Designing a minibinder against integration host factor subunit alpha

This site on integration host factor subunit alpha posed a problem of coverage. A binder had to bury a broad spread of aliphatic and aromatic side chains, satisfy the backbone of an exposed strand, and accommodate the arginines and lysines around the rim. The starting design was a 64-residue minibinder with a short strand and two helices. All structures and binding effects described here were computed, not measured.

Target sequence: MTKAELVEIVYEKVGGLSKKESQDIVEAIFDTMKANLKNGEKIKISGFGNFILRDKRPRKGRNPQTGDDIQITARRVLTFRPSQILKAYINDKKAE

Starting binder: DEDLFLEAEVDEDDLGEALEKFMLRAYDKTIRILEKIGDPEARRLAAKFKRQKRAVEIVFELLQ

In silico complex, binder last:
Amino acid sequence: MTKAELVEIVYEKVGGLSKKESQDIVEAIFDTMKANLKNGEKIKISGFGNFILRDKRPRKGRNPQTGDDIQITARRVLTFRPSQILKAYINDKKAE
Amino acid sequence: DEDLFLEAEVDEDDLGEALEKFMLRAYDKTIRILEKIGDPEARRLAAKFKRQKRAVEIVFELLQ
């Protein structure tokens, strides 16, 4: 299934999205999934926020009870950061 | 900031599923906050984000 086919399906099924909005969502997800999301790569959805995948490197740790060295394995973390516009709106309403 | 910020560890075997669930959590939390605010603009934004959430669901369904 191509990206263009996904855009048409989303546009037709959801209703109330512009073609541009449908395209932006499809591109954000499709490119991330096909590229096997890389460390630091963002999924940006305009007016909403950013999704960022980070690879945490293996590192040494220490068992605090025994003192033994342990290996903290590589792991992946997803973060969501709201857009400035959304953040500002919500913060403004909370100050009221 | 803290009300909208989210972070989660990902199971390496299910990156696509983890990403979908995490994106949907972000939409749900944001929509919930906007619905609590409740004024006309917040309701408009909540409706917009519900439509975007539906688009996310559809994309992940079709990619799987």

Each mutant was made from the best design so far, and a mutation was carried forward only where stated.

1. E7Q removed the charge from binder Glu7, a strand residue lying against target Val77 and Thr79. Judged against the starting design, it conferred no appreciable change in predicted binding. Gln7 retained only the Val77 contact, suggesting that neither the charge nor the contact with Thr79 contributed much.

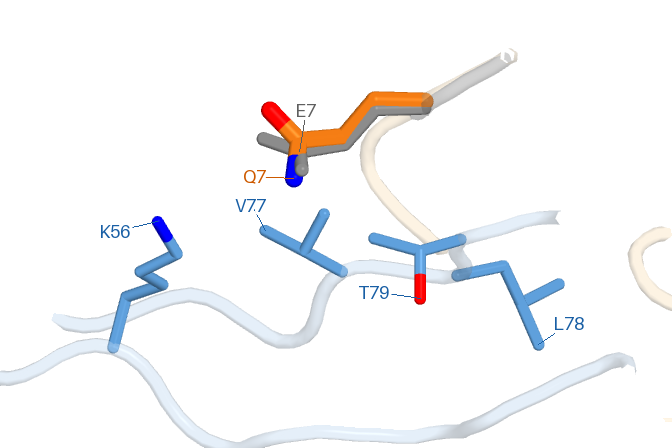
E7Q is shown with the old side chain in gray, the new one in orange, and target Lys56, Val77, Leu78 and Thr79 in blue. Dashes in these pictures mark polar contacts in a single prediction; the text follows the consensus of the predictions, so the two can differ.

2. L63V shortened binder Leu63, which met target Leu6, Phe30 and Met33 from the end of the second helix. With this mutation, the binder was predicted to bind about equally well. Val63 no longer reached Leu6, and binder Asp1 lost its salt bridge to target Lys87. The remaining hydrophobic contacts apparently sufficed.

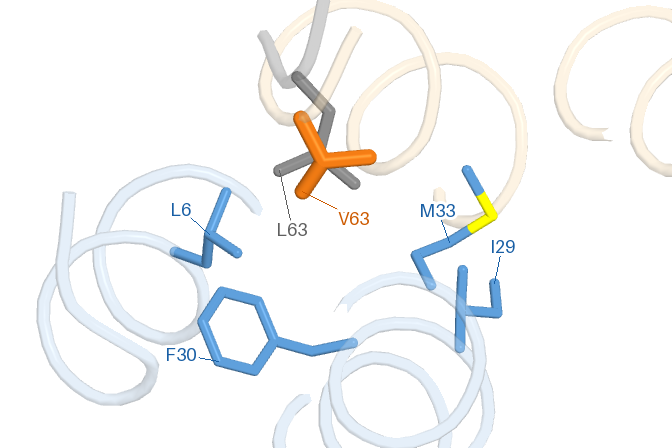
L63V is shown with target Leu6, Ile29, Phe30 and Met33.

3. L15D placed an acid in the first helix, where binder Leu15 only grazed target Leu37, Leu53 and Arg76. The modelled mutant engaged the target about as strongly as the starting design did. Asp15 formed a salt bridge with Arg76, whose benefit may have been offset by the cost of stripping water from the charges.

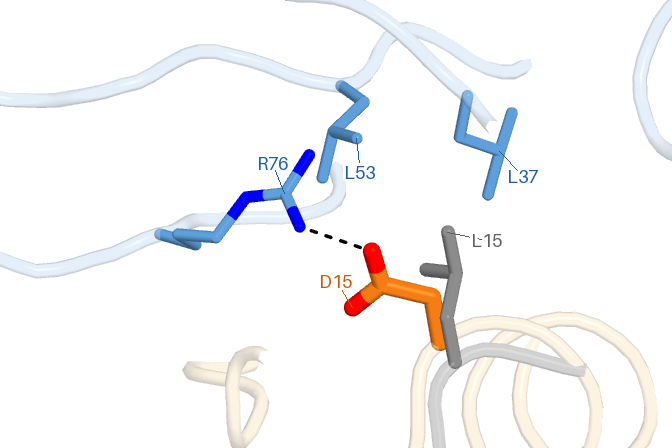
L15D is shown with target Leu37, Leu53 and Arg76.

4. R51F replaced binder Arg51, which lay in the second helix against target Val14, Gly16 and Leu17 and hydrogen-bonded to the Gly16 backbone. With R51F included, the binder was expected to outbind the starting design, and the mutation was kept. The phenylalanine had the same neighbours, although the hydrogen bond disappeared, as did the salt bridge from binder Asp1 to target Lys87. A nonpolar ring probably suited this hydrophobic patch better than a charged group.

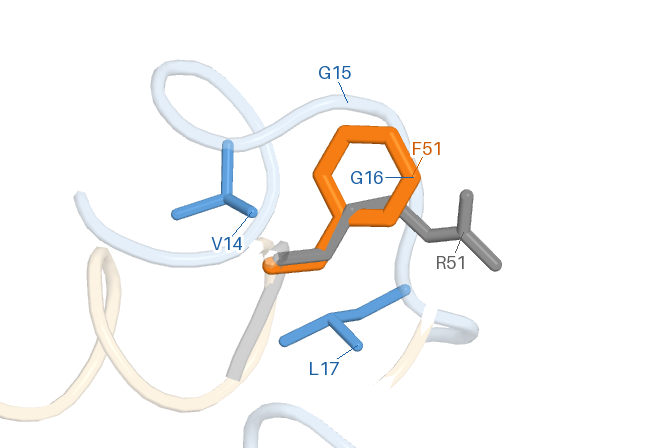
R51F is shown with target Val14, Gly15, Gly16 and Leu17.

5. E7N put a shorter, neutral side chain in place of binder Glu7, still resting on target Val77 and Thr79. As a result, predicted affinity was essentially neither gained nor lost. Asn7 exchanged those contacts for a hydrogen bond to Thr79. Together with E7Q, this suggested a position tolerant of different polar residues.

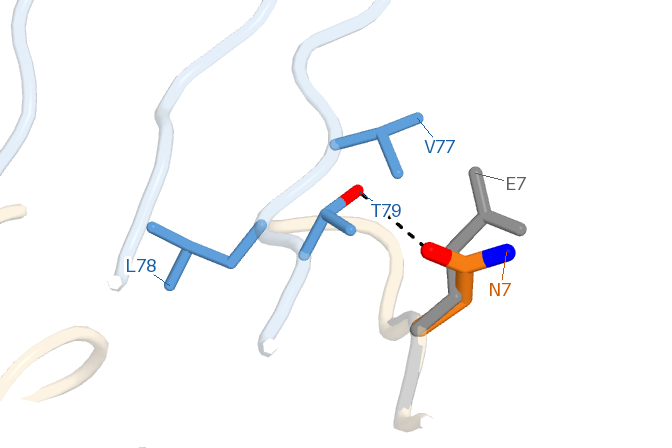
E7N is shown with target Val77, Leu78 and Thr79.

6. F5E substituted an acid for binder Phe5, which touched target Thr79 and Arg81 from the loop before the strand. Against the best design so far, it conferred little change in computed binding. Glu5 met target Pro82 instead, while binder Phe60 and Leu63 lost contact with target Met33. The ring therefore seemed dispensable.

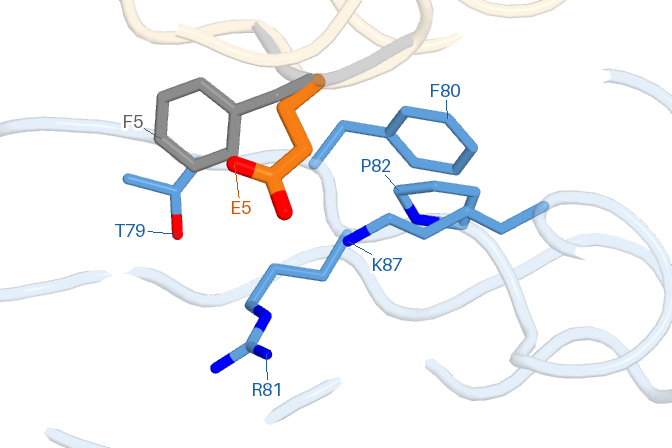
F5E is shown with target Thr79, Phe80, Arg81, Pro82 and Lys87.

7. F49S removed the ring of binder Phe49, which leaned from the second helix onto target Phe48 and Leu86. The resulting binder was predicted to bind about as well as before. Ser49 merely brushed Phe48, but the first helix also covered this patch, perhaps making the ring redundant.

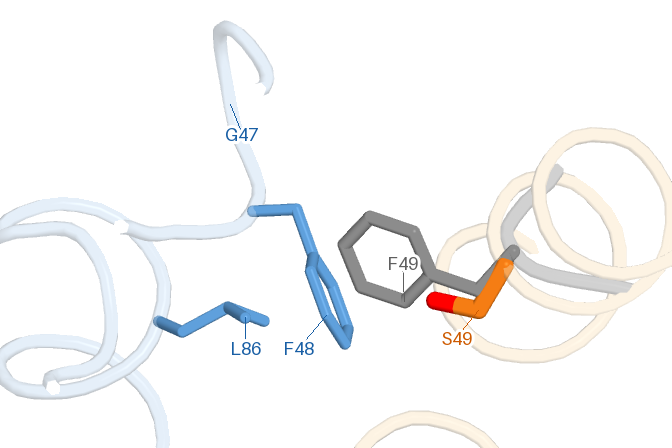
F49S is shown with target Gly47, Phe48 and Leu86.

8. Y27W enlarged binder Tyr27, a first-helix residue that contacted target Phe48 in the best design so far. The modelled mutant engaged the target more strongly than that design did, and Y27W was carried forward with R51F. Trp27 reached target Ile45 and Phe51 as well as Phe48. Its broader indole ring probably filled this hydrophobic surface more completely.

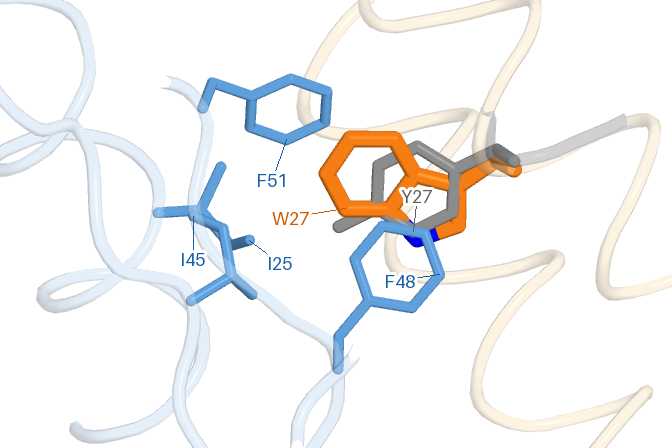
Y27W is shown with target Ile25, Ile45, Phe48 and Phe51.

9. F22M exchanged a ring for a flexible chain at binder Phe22, a first-helix residue nestled against target Phe51, Leu78, Thr79 and Phe80. A binder carrying it was expected to underperform the best design so far. Met22 lost Thr79 but kept the rest, and among other changes binder Met23 parted from target Ile43. A rigid ring probably fitted these aromatic neighbours better and supported the surrounding packing.

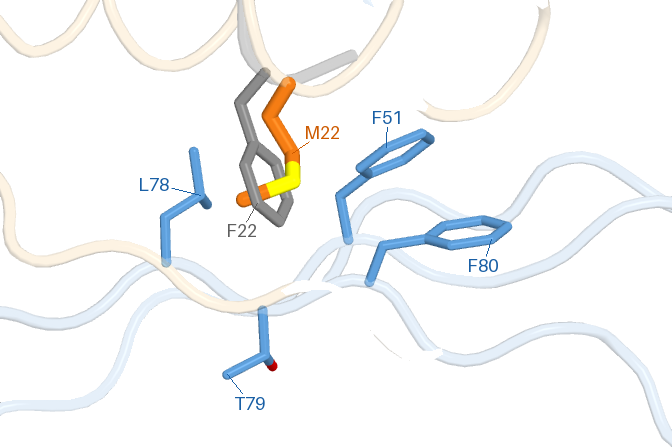
F22M is shown with target Phe51, Leu78, Thr79 and Phe80.

10. L62A trimmed binder Leu62, which touched target Met1, Leu6 and Ile9 near the end of the second helix. Predicted affinity stayed about level as a result. Ala62 reached only target Leu6, which binder Leu63 no longer contacted. As with L63V, full packing at this helix tip appeared unnecessary.

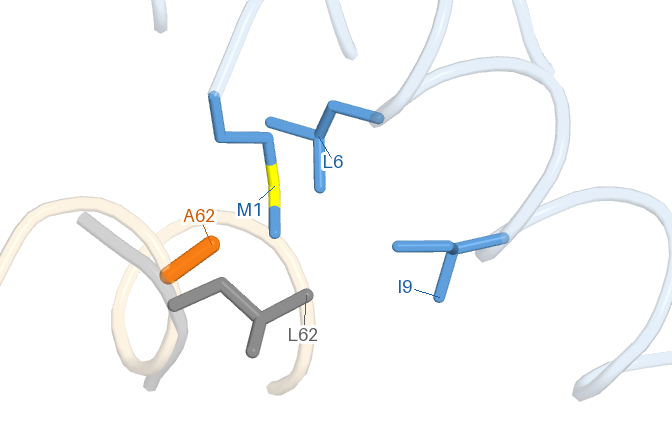
L62A is shown with target Met1, Leu6 and Ile9.

11. A42L enlarged binder Ala42, which sat early in the second helix against target Tyr89 and hydrogen-bonded to it through the binder backbone. Compared with the best design so far, it left computed binding about the same. Leu42 touched target Tyr89 and Lys93, and binder Glu41 gained a salt bridge to Lys93. However, the hydrogen bond was lost, along with contacts made by binder Thr30, Ile33 and Leu34, so gains and losses may have cancelled.

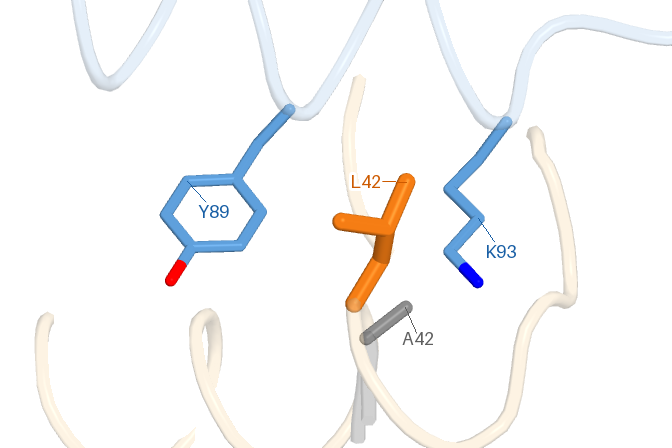
A42L is shown with target Tyr89 and Lys93.

12. R54F introduced a ring at binder Arg54, a second-helix residue resting on target Val14. With this mutation, the binder was predicted to bind worse. Phe54 still touched only Val14, while binder Val59 and Leu63 lost contact with target Leu6 and Met33, respectively. The local contacts did not explain the result, although the ring may have disturbed packing farther along the helix.

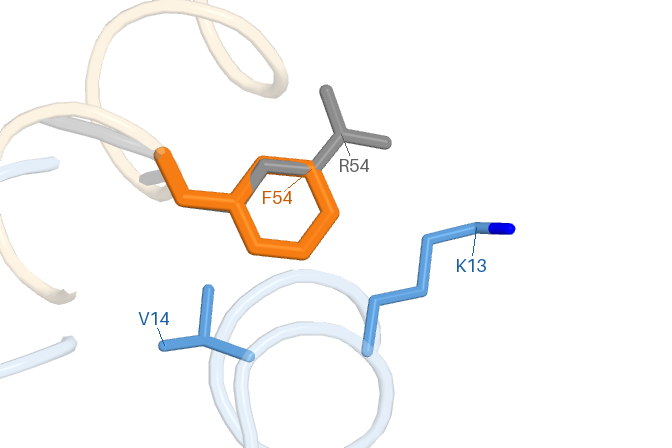
R54F is shown with target Lys13 and Val14.

13. V10I added a carbon to binder Val10, which lay just beyond the strand, contacted target Arg76 and Leu78, and shared a backbone hydrogen bond with Arg76. The modelled mutant engaged the target about as strongly as the best design so far. Ile10 preserved all these interactions, so the similar branched side chains seemed interchangeable.

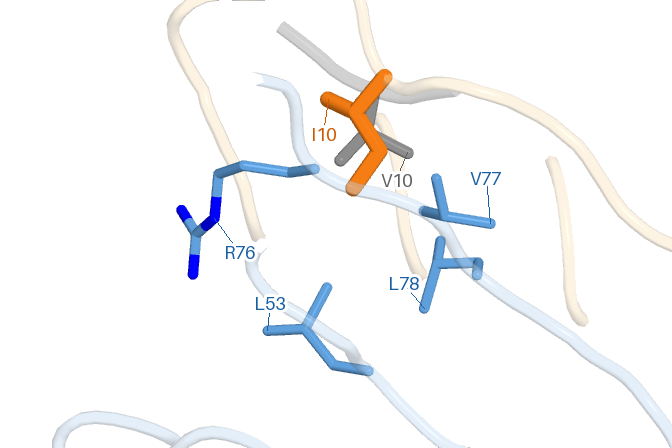
V10I is shown with target Leu53, Arg76, Val77 and Leu78.

14. E2P put proline in the amino-terminal loop, where binder Glu2 made no lasting contact with the target. With E2P included, the binder was expected to track the best design so far closely. Pro2 likewise found no steady partner, presumably because the position lay outside the interface.

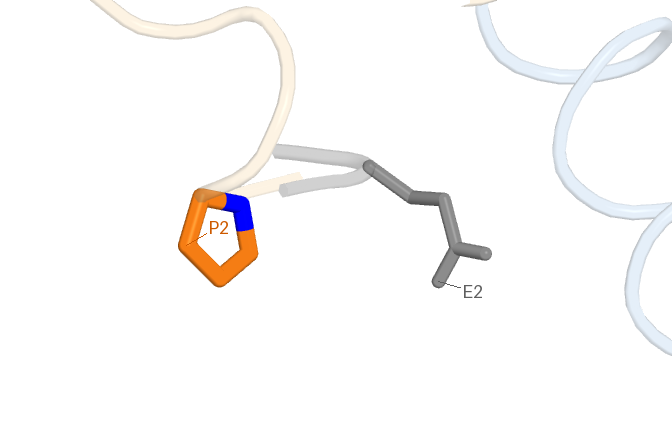
E2P is shown with the old binder laid onto the new pose and no target residue close enough to draw.

15. L34N placed a polar amide at binder Leu34, which pressed against target Tyr89 late in the first helix. As a result, a large amount of predicted affinity was lost. Asn34 scarcely reached Tyr89, and the binder shifted on the target. Despite new contacts in and near the strand, binder Leu19 lost target Ile43, and binder Phe22 lost target Phe51 and Phe80. The leucine probably acted as a hydrophobic anchor for the whole helix.

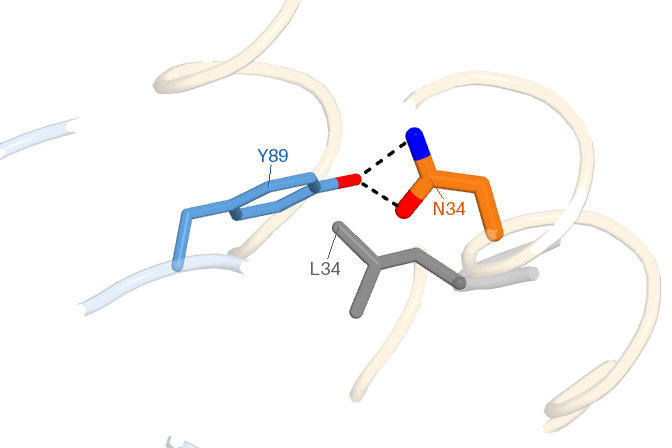
L34N is shown with target Tyr89, with the old binder laid onto the new pose.

16. L4Y enlarged binder Leu4, a loop residue tucked among target Pro82, Leu86 and Ile90. Judged against the best design so far, it conferred diminished predicted binding. Tyr4 kept Pro82 and Ile90, but both it and binder Thr30 lost Leu86. The longer, flat ring probably fitted this recess less well than a branched aliphatic chain.

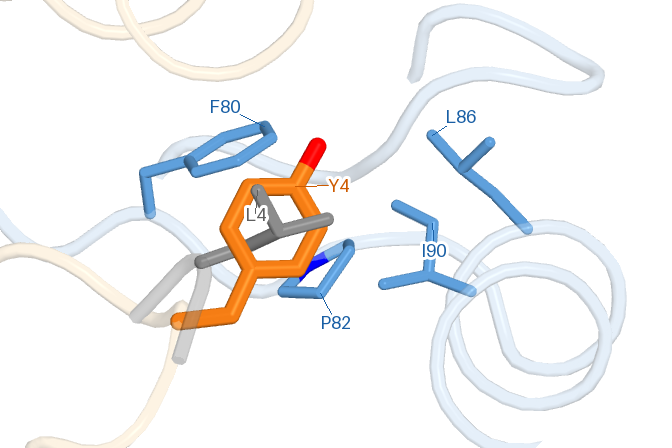
L4Y is shown with target Phe80, Pro82, Leu86 and Ile90.

17. E9Q neutralized binder Glu9, a strand residue that formed a salt bridge with target Arg75. With this mutation, the binder was predicted to bind about equally well. Gln9 still lay against Arg75, suggesting that the charge pairing had offered little net benefit.

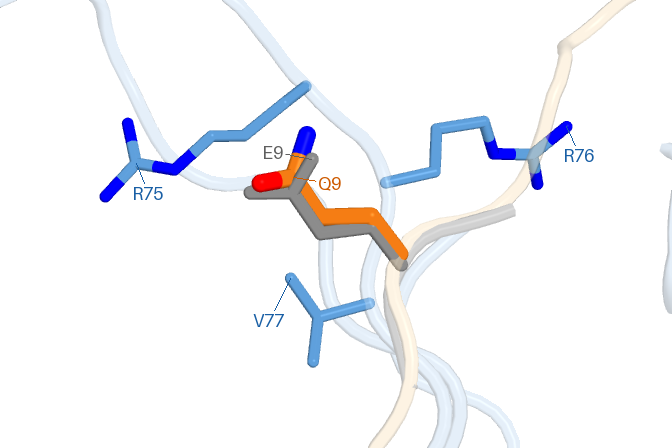
E9Q is shown with target Arg75, Arg76 and Val77.

The best design overall carried R51F and Y27W. It was predicted to bind better than the starting design, and its interface was modelled with confidence.

Final binder: DEDLFLEAEVDEDDLGEALEKFMLRAWDKTIRILEKIGDPEARRLAAKFKFQKRAVEIVFELLQ

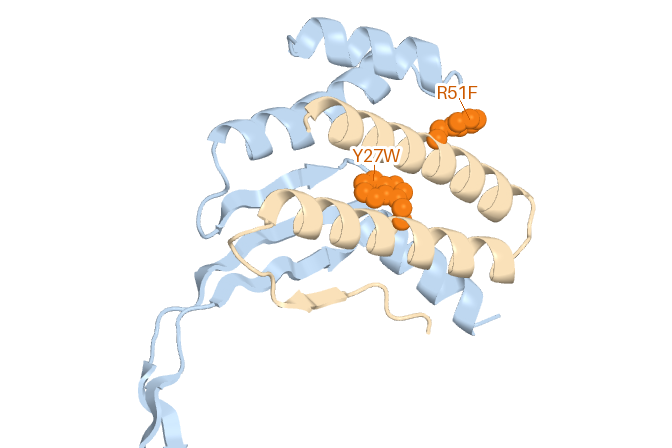
The final complex is shown with the target in pale blue, the binder in pale orange, and the R51F and Y27W side chains as orange spheres.

The predictions favored well-fitted hydrophobic side chains, especially along the binder's first helix: phenylalanine at position 22 against target Phe51 and Phe80, tryptophan at 27 across target Ile45, Phe48 and Phe51, and leucine at 34 against target Tyr89. Elsewhere they favored leucine at binder position 4, beside target Leu86, and phenylalanine at binder position 51, over target Val14 and Leu17. Binder Leu6, Ala8 and Val10 paired through their backbones with target Phe80, Leu78 and Arg76, while the intervening side chains and the tip of the second helix tolerated the mutations tried.

The predictions argued most strongly against a polar residue such as asparagine at binder position 34, and also against methionine at 22, tyrosine at 4 and phenylalanine at 54. Added salt bridges at the rim brought no clear predicted gain, and new rings were favored only where they appeared to fit a nonpolar patch.